Reshaping a nanobody against a ClpS core domain protein

The nanobody covers a helical surface on an adaptor protein ClpS core domain-containing protein from Lentisphaerae bacterium RIFOXYA12_FULL_48_11, where hydrophobic side chains lie among polar and charged ones. All structures and binding effects described here are computed, and none has been measured.

Target sequence: MATISNNPAITVDISSAVKPEDMYQVILWNDDHNEAFFVVRCLMQVFNHDSPLAIKIMLEANNNGKAIAEVEGAESAKLHGEQMQSFGLTVTVEKI

Starting nanobody: QVQLVESGGGSVQAGGSLRLSCAASGYTLSIAYMAWFRQAPGKGDERVAVIKRYTGDTNYADSVKGRFTISQDNAKNTVYLQMNSLKPEDTALYYCASRDVDDEPDEYTNWGQGTQVTVSS

Computed backbone of the complex, before any changes:
Amino acid sequence: MATISNNPAITVDISSAVKPEDMYQVILWNDDHNEAFFVVRCLMQVFNHDSPLAIKIMLEANNNGKAIAEVEGAESAKLHGEQMQSFGLTVTVEKI
Amino acid sequence: QVQLVESGGGSVQAGGSLRLSCAASGYTLSIAYMAWFRQAPGKGDERVAVIKRYTGDTNYADSVKGRFTISQDNAKNTVYLQMNSLKPEDTALYYCASRDVDDEPDEYTNWGQGTQVTVSS
């Protein structure tokens, strides 16, 4: 096995050059101001979810107060959270 | 826990029009599809129109394409069937059905009692 040694001059950069990507949850909160039909269409448009999945996310938010709409990297989660918020939905983005 | 109630049936001359309504009540959020079926005397059930509730996509039996239109009013939890250019062979008991998001294709879990449509020559 080629050794990635902890020799500071040689090997420290390989481990520092590869970072796990931080993951974020885009959380949809239950919202009595938006119709379920609209919520489902937004989930399909923003996340490319098919209709069965979007319906299940909507049902979970309705029944349990909140649902995870997606788990993705920081930039995508911020973008999609802002898109959902621009439609008037109650959405937060939280690091896992 | 879902109830479906049809209305709008009746008698009409050939070439005439009728509009059927199907009102859903109870826990309706999980309903993914609404459909109209008909059963003519001596024949099996025929699914004449389907609407995907959350997308609005529709599908029709060949026998009614161009003459019947399914539509919905989400605020009223109601689905309609506009029937134009009616023919005597459209005479049937018309009833609506609903299918939840997790149901298998062609497995409708809720059914209305039906409304009679009679088309005379």

Numbering runs sequentially along each chain, without an antibody scheme. Each mutant is compared with its parent, the best design so far.

At the start, binder Y54 in CDR2 lies against target A36, F37, V40, I55 and M58, and framework N74 also meets F37. In CDR1, Y27 hydrogen-bonds to target N63 and S30 rests on target L59. In CDR3, V101 contacts target P52, I55 and K56, while D102 forms a salt bridge with that lysine.

The first mutant combines L29→F in CDR1 with D100→S and P105→D in CDR3, and predicted affinity decreases. Binder L29 grazes target A36, I55, M58, L59 and N62, while the other two have no steady contact. The mutant cannot be placed reliably on the target, and no single swap can be blamed.

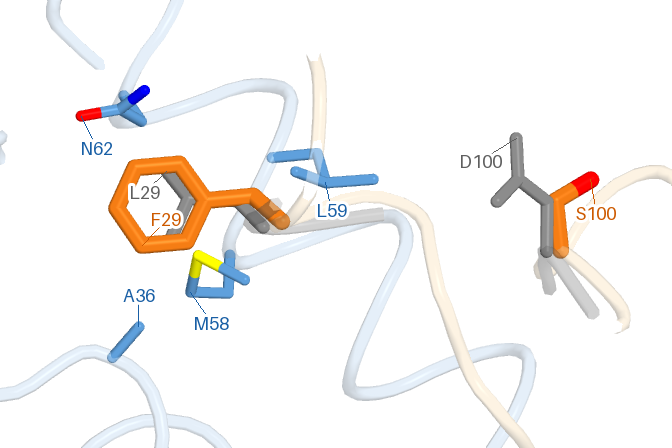
L29→F and D100→S with target A36, M58, L59 and N62, showing old side chains in gray, new ones in orange and target residues in blue. Only one of the repeated predictions is pictured each time, with dashes for its possible hydrogen bonds; the text follows the consensus of the predictions, so the two can differ.

With Y54→V in CDR2, the modelled interaction gets weaker. Valine is hydrophobic but probably too short to span the patch from target A36 to M58 that tyrosine covers. Its own contacts are uncertain.

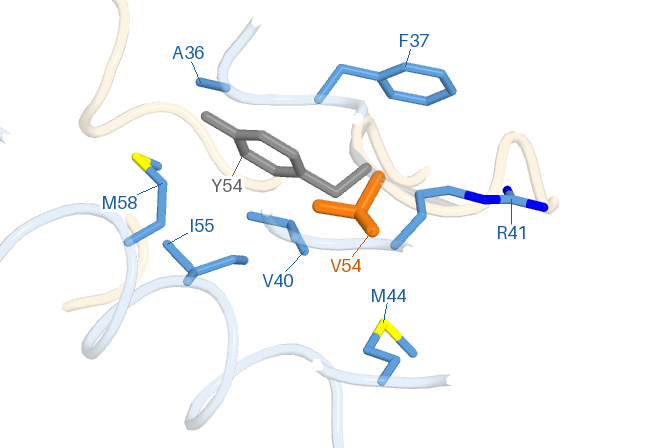
Y54→V laid onto the parent's pose, with target A36, F37, V40, R41, M44, I55 and M58.

The CDR1 swap A32→I scores below the parent. Alanine only brushes target I55, so a larger hydrophobic group might be expected to add packing. No dependable pose emerges, however, and the contacts leave the loss unexplained.

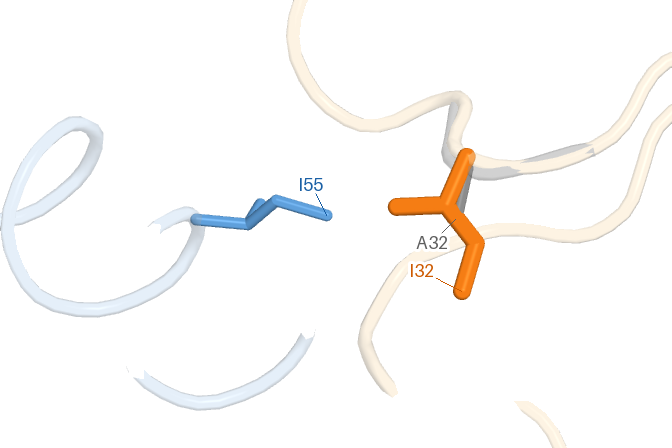
A32→I laid onto the parent's pose, beside target I55.

Predicted affinity is lower for Y54→F. Phenylalanine keeps the ring that lies against target F37 and its neighbors and lacks only the hydroxyl, yet the binding geometry becomes uncertain. The hydroxyl therefore seems to matter, although no hydrogen bond to the target is identified for it.

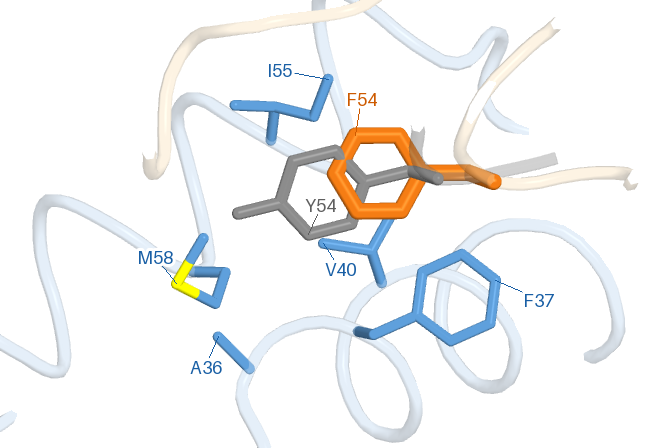
Y54→F with target A36, F37, V40, I55 and M58.

Y54→E is computed to be unfavorable. Glutamate brings a negative charge to the nonpolar patch that held the ring. The cost of stripping water from a carboxylate is a plausible reason, though the new contacts cannot be established.

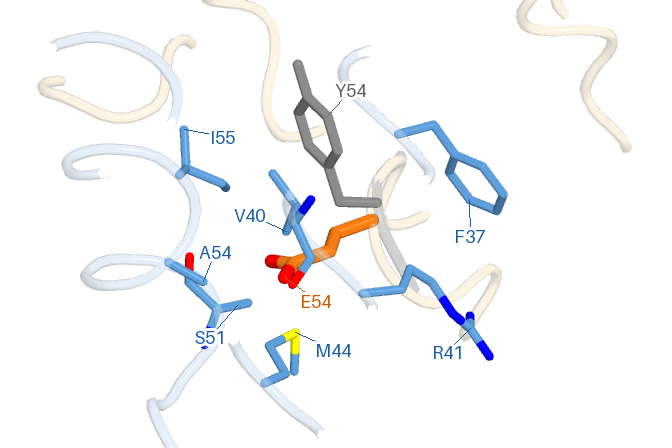
Y54→E overlaid on the parent's pose, with target F37, V40, R41, M44, S51, A54 and I55.

For Y54→S, predicted affinity decreases. Serine offers a hydroxyl without the ring's reach or surface, and the mutant has no clear placement. Taken with phenylalanine, this suggests that neither half of tyrosine is enough alone.

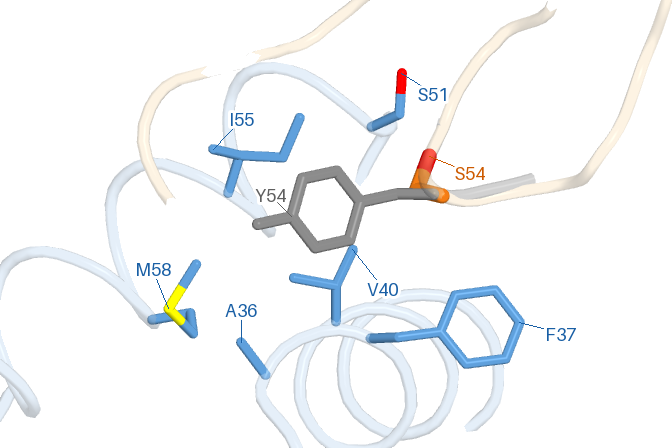
Y54→S overlaid on the parent's pose, with target A36, F37, V40, S51, I55 and M58.

Next door in CDR2, R53→F makes the modelled interaction weaker. Arginine has only glancing contact with target F37. Two phenyl rings could in principle pack together, but there is no trustworthy pose to show this or to explain the decline.

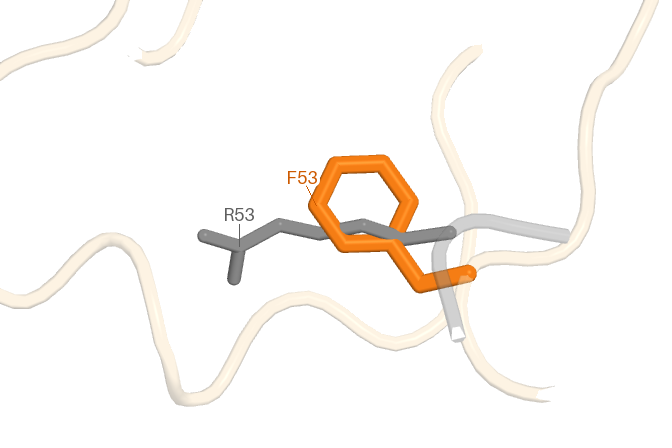
R53→F on the parent's pose, with no target residue near enough to draw.

K52→N, also in CDR2, scores above the parent. Lysine has no steady partner, whereas asparagine hydrogen-bonds to target S51. The short, neutral amide seems better matched to that serine, enough to outweigh the loss of packing between binder S30 and target L59. This mutant becomes the parent.

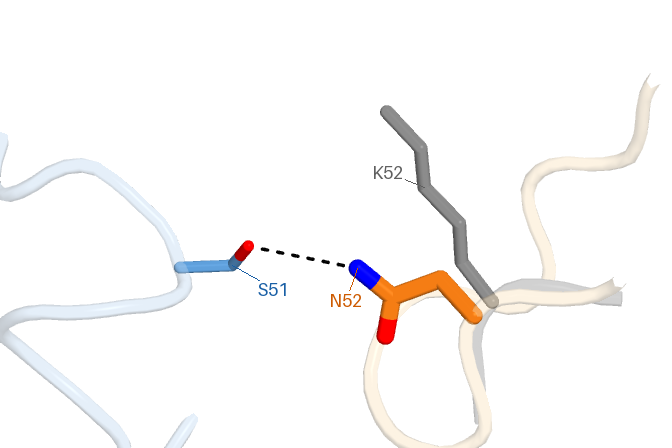
K52→N beside target S51.

With L29→Y in CDR1, predicted affinity is far lower. Leucine lightly touches target A36, M58, L59 and N62, and tyrosine's position is unresolved. Both mutants with a ring here have lost ground, hinting that the site or the loop accommodates aromatic bulk poorly.

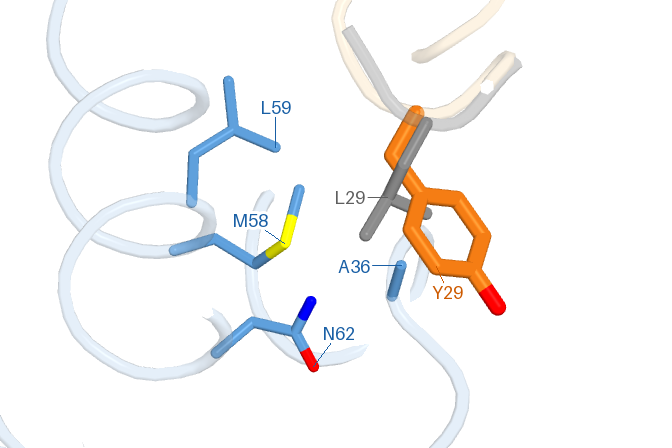
L29→Y with target A36, M58, L59 and N62.

Combining T28→V and A32→K in CDR1 with T109→D in CDR3 makes the modelled interaction much weaker. Neither threonine has a steady target contact, and A32 just reaches target I55. A charge beside that hydrophobic residue could be costly, but three swaps and an uncertain pose leave the cause open.

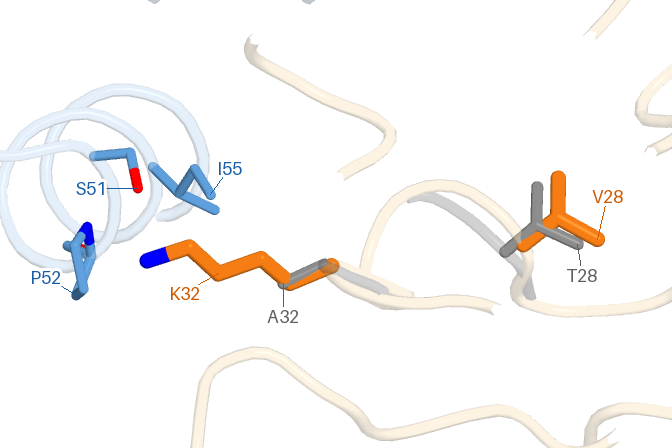
A32→K and T28→V on the parent's pose, with target S51, P52 and I55.

The CDR2 swap T55→S scores far below the parent. Binder T55 rests against target M44, while the serine mutant cannot be placed with confidence. Serine keeps the hydroxyl and lacks a methyl group, so nonpolar contact with the methionine is probably what counts.

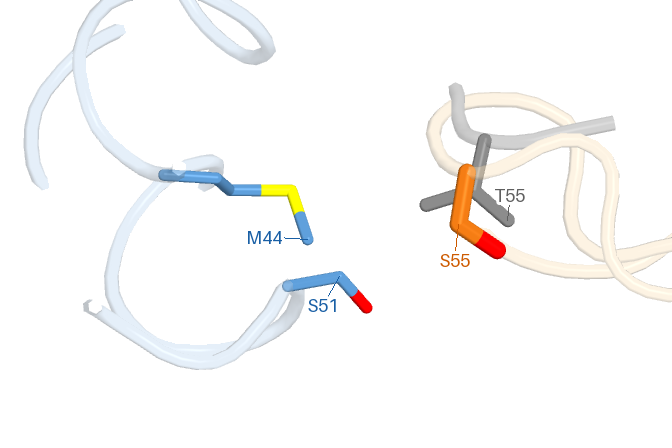
T55→S with target M44 and S51.

D102→M in CDR3 leaves predicted affinity about the same. The salt bridge to target K56 gives way to methionine packing against the same residue, and binder S30 regains its contact with target L59. Lysine has a hydrocarbon stem as well as a charged tip, so the gains may balance the loss. The parent is kept.

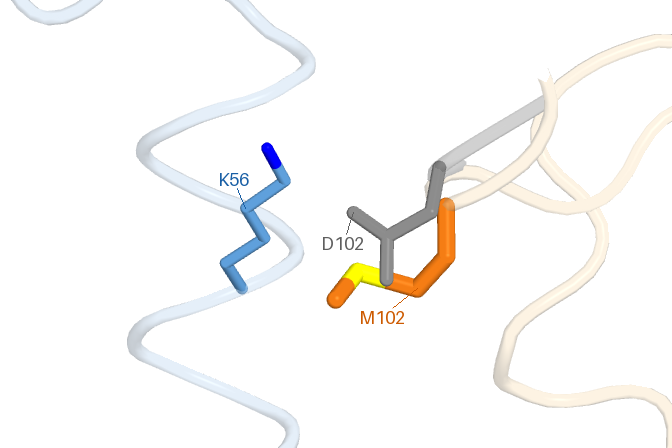
D102→M beside target K56.

A32→I is now made in the parent carrying N52, and predicted affinity increases. Where alanine only skims target I55, isoleucine packs against target S51, P52 and I55, apparently filling spare room. The same swap was unfavorable in the starting design, which differs only at binder position 52. Perhaps N52 settles the loops into an arrangement that suits the larger side chain. A rejected swap can thus be worth retesting once its surroundings change. I32 is carried forward.

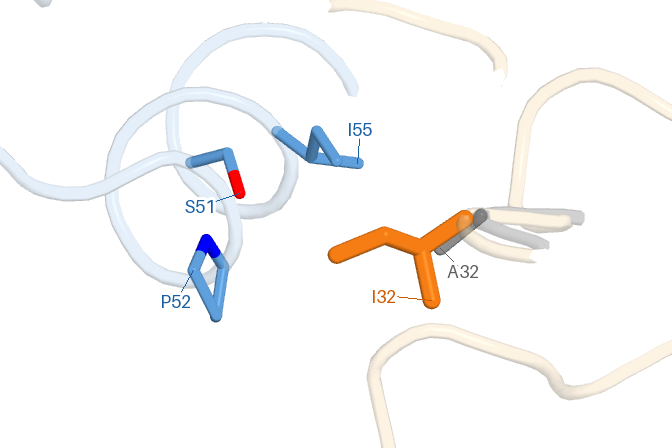
A32→I with target S51, P52 and I55.

Together, T55→I in CDR2 and R99→Q and D102→T in CDR3 are computed to be favorable. Binder I55 keeps threonine's contact with target M44, and position 99 has no steady contact before or after. T102 gives up the salt bridge to target K56, and binder R53 no longer packs against target F37. A more hydrophobic partner for M44 would fit the earlier serine result, but no mutant isolates that contribution. All three swaps pass into the new parent.

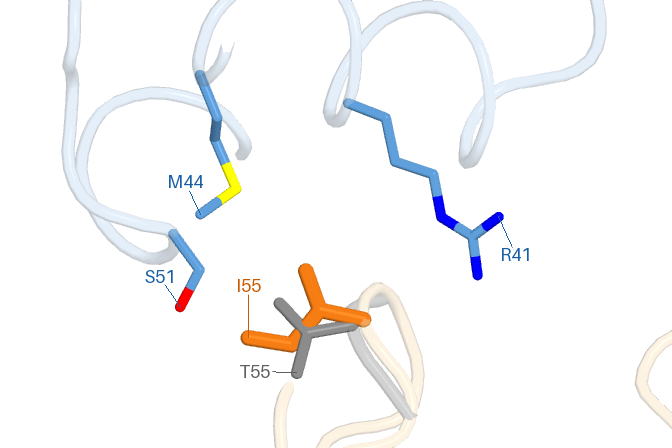
T55→I with target R41, M44 and S51.

T102→M scores about level with the parent. Methionine lies against target K56, where threonine makes no lasting contact, yet the added packing brings no clear predicted gain. Position 102 appears tolerant, and T102 stays.

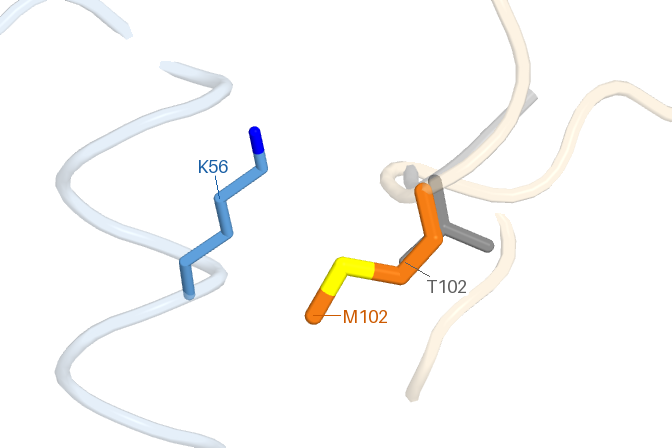
T102→M beside target K56.

For Y27→F, Y54→R and V101→T, one swap in each CDR, predicted affinity decreases sharply. In the parent, Y27 only grazes target L59 and N63, Y54 covers target F37, V40, I55 and M58, and V101 meets target P52, I55 and K56. The new contacts are unknown, but making two packing residues more polar is a likely cost.

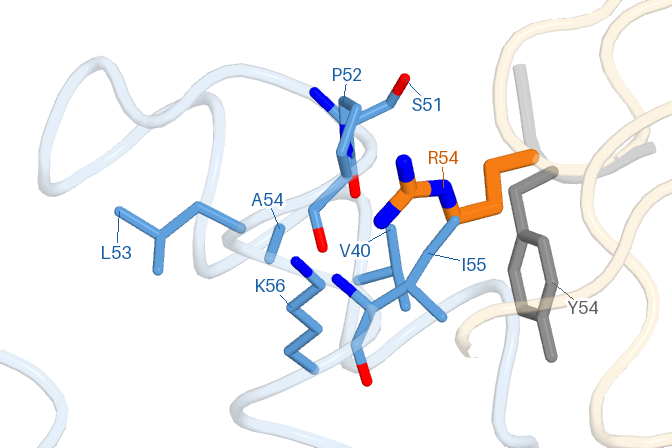
Y54→R on the parent's pose, with target V40, S51, P52, L53, A54, I55 and K56.

At the same positions, Y27→R, Y54→K and V101→A score far below the parent. Lysine replaces the ring on the hydrophobic patch, alanine shortens the side chain facing target P52, and arginine adds charge near target L59. Any of these could contribute, and no reliable pose distinguishes them.

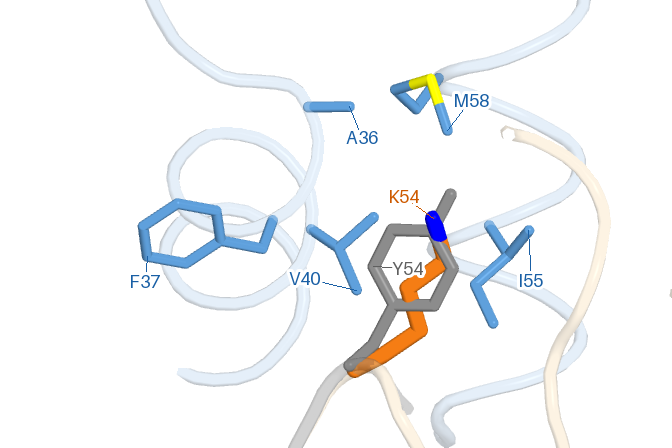
Y54→K on the parent's pose, with target A36, F37, V40, I55 and M58.

The modelled interaction gets much weaker with S30→R in CDR1 plus Y54→L and I55→E in CDR2. Binder S30 has only a light contact with target L59. Leucine lacks tyrosine's flat ring and hydroxyl, and glutamate puts a charge where isoleucine met target M44. Both changes plausibly hurt, although the pose is uncertain and the three effects cannot be separated.

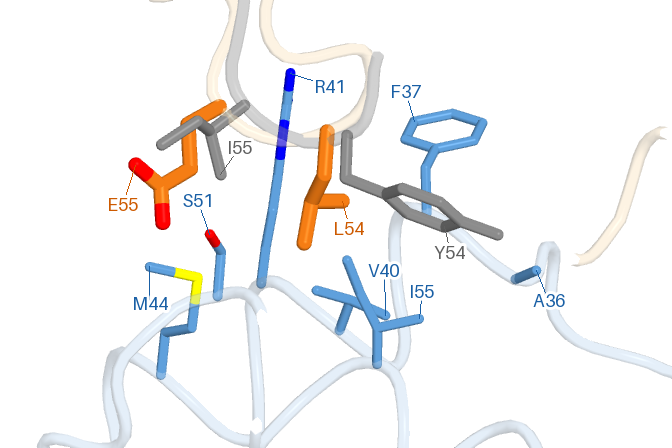
Y54→L and I55→E on the parent's pose, with target A36, F37, V40, R41, M44, S51 and I55.

The best design carries A32→I, K52→N, T55→I, R99→Q and D102→T. Its predicted affinity is far higher than that of the starting nanobody, and its interface is modelled with moderate confidence.

Final nanobody: QVQLVESGGGSVQAGGSLRLSCAASGYTLSIIYMAWFRQAPGKGDERVAVINRYIGDTNYADSVKGRFTISQDNAKNTVYLQMNSLKPEDTALYYCASQDVTDEPDEYTNWGQGTQVTVSS

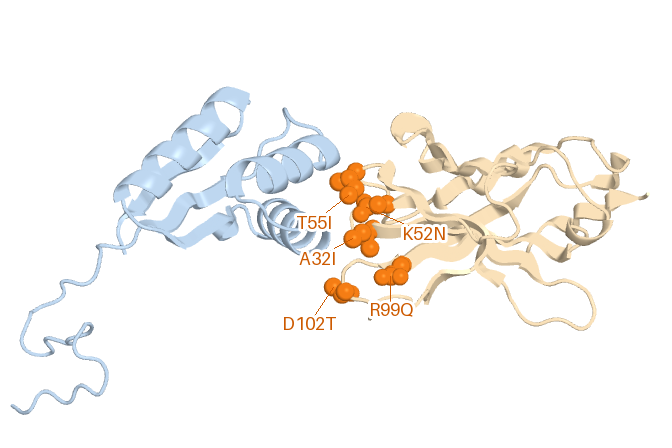
The whole final complex, with the target pale blue, the binder pale orange and side chains that differ from the start as orange spheres.

Against this target, the predictions favor hydrophobic packing supported by a short polar contact. Binder position 54 prefers tyrosine over target F37, V40, I55 and M58, with even phenylalanine falling short. Asparagine at binder 52 supplies the hydrogen bond to target S51, and with it in place, isoleucine at 32 fits against target P52 and I55. Binder 55 appears to need a branched side chain with nonpolar surface for target M44. Binder V101 covers target P52, I55 and K56, though it is never varied alone, while the salt bridge from position 102 seems dispensable. The predictions disfavor replacing binder Y54, shrinking position 55 to serine and placing tyrosine at 29. Less certainly, since the evidence comes from combined swaps, they also disfavor charges at binder positions 32 and 55.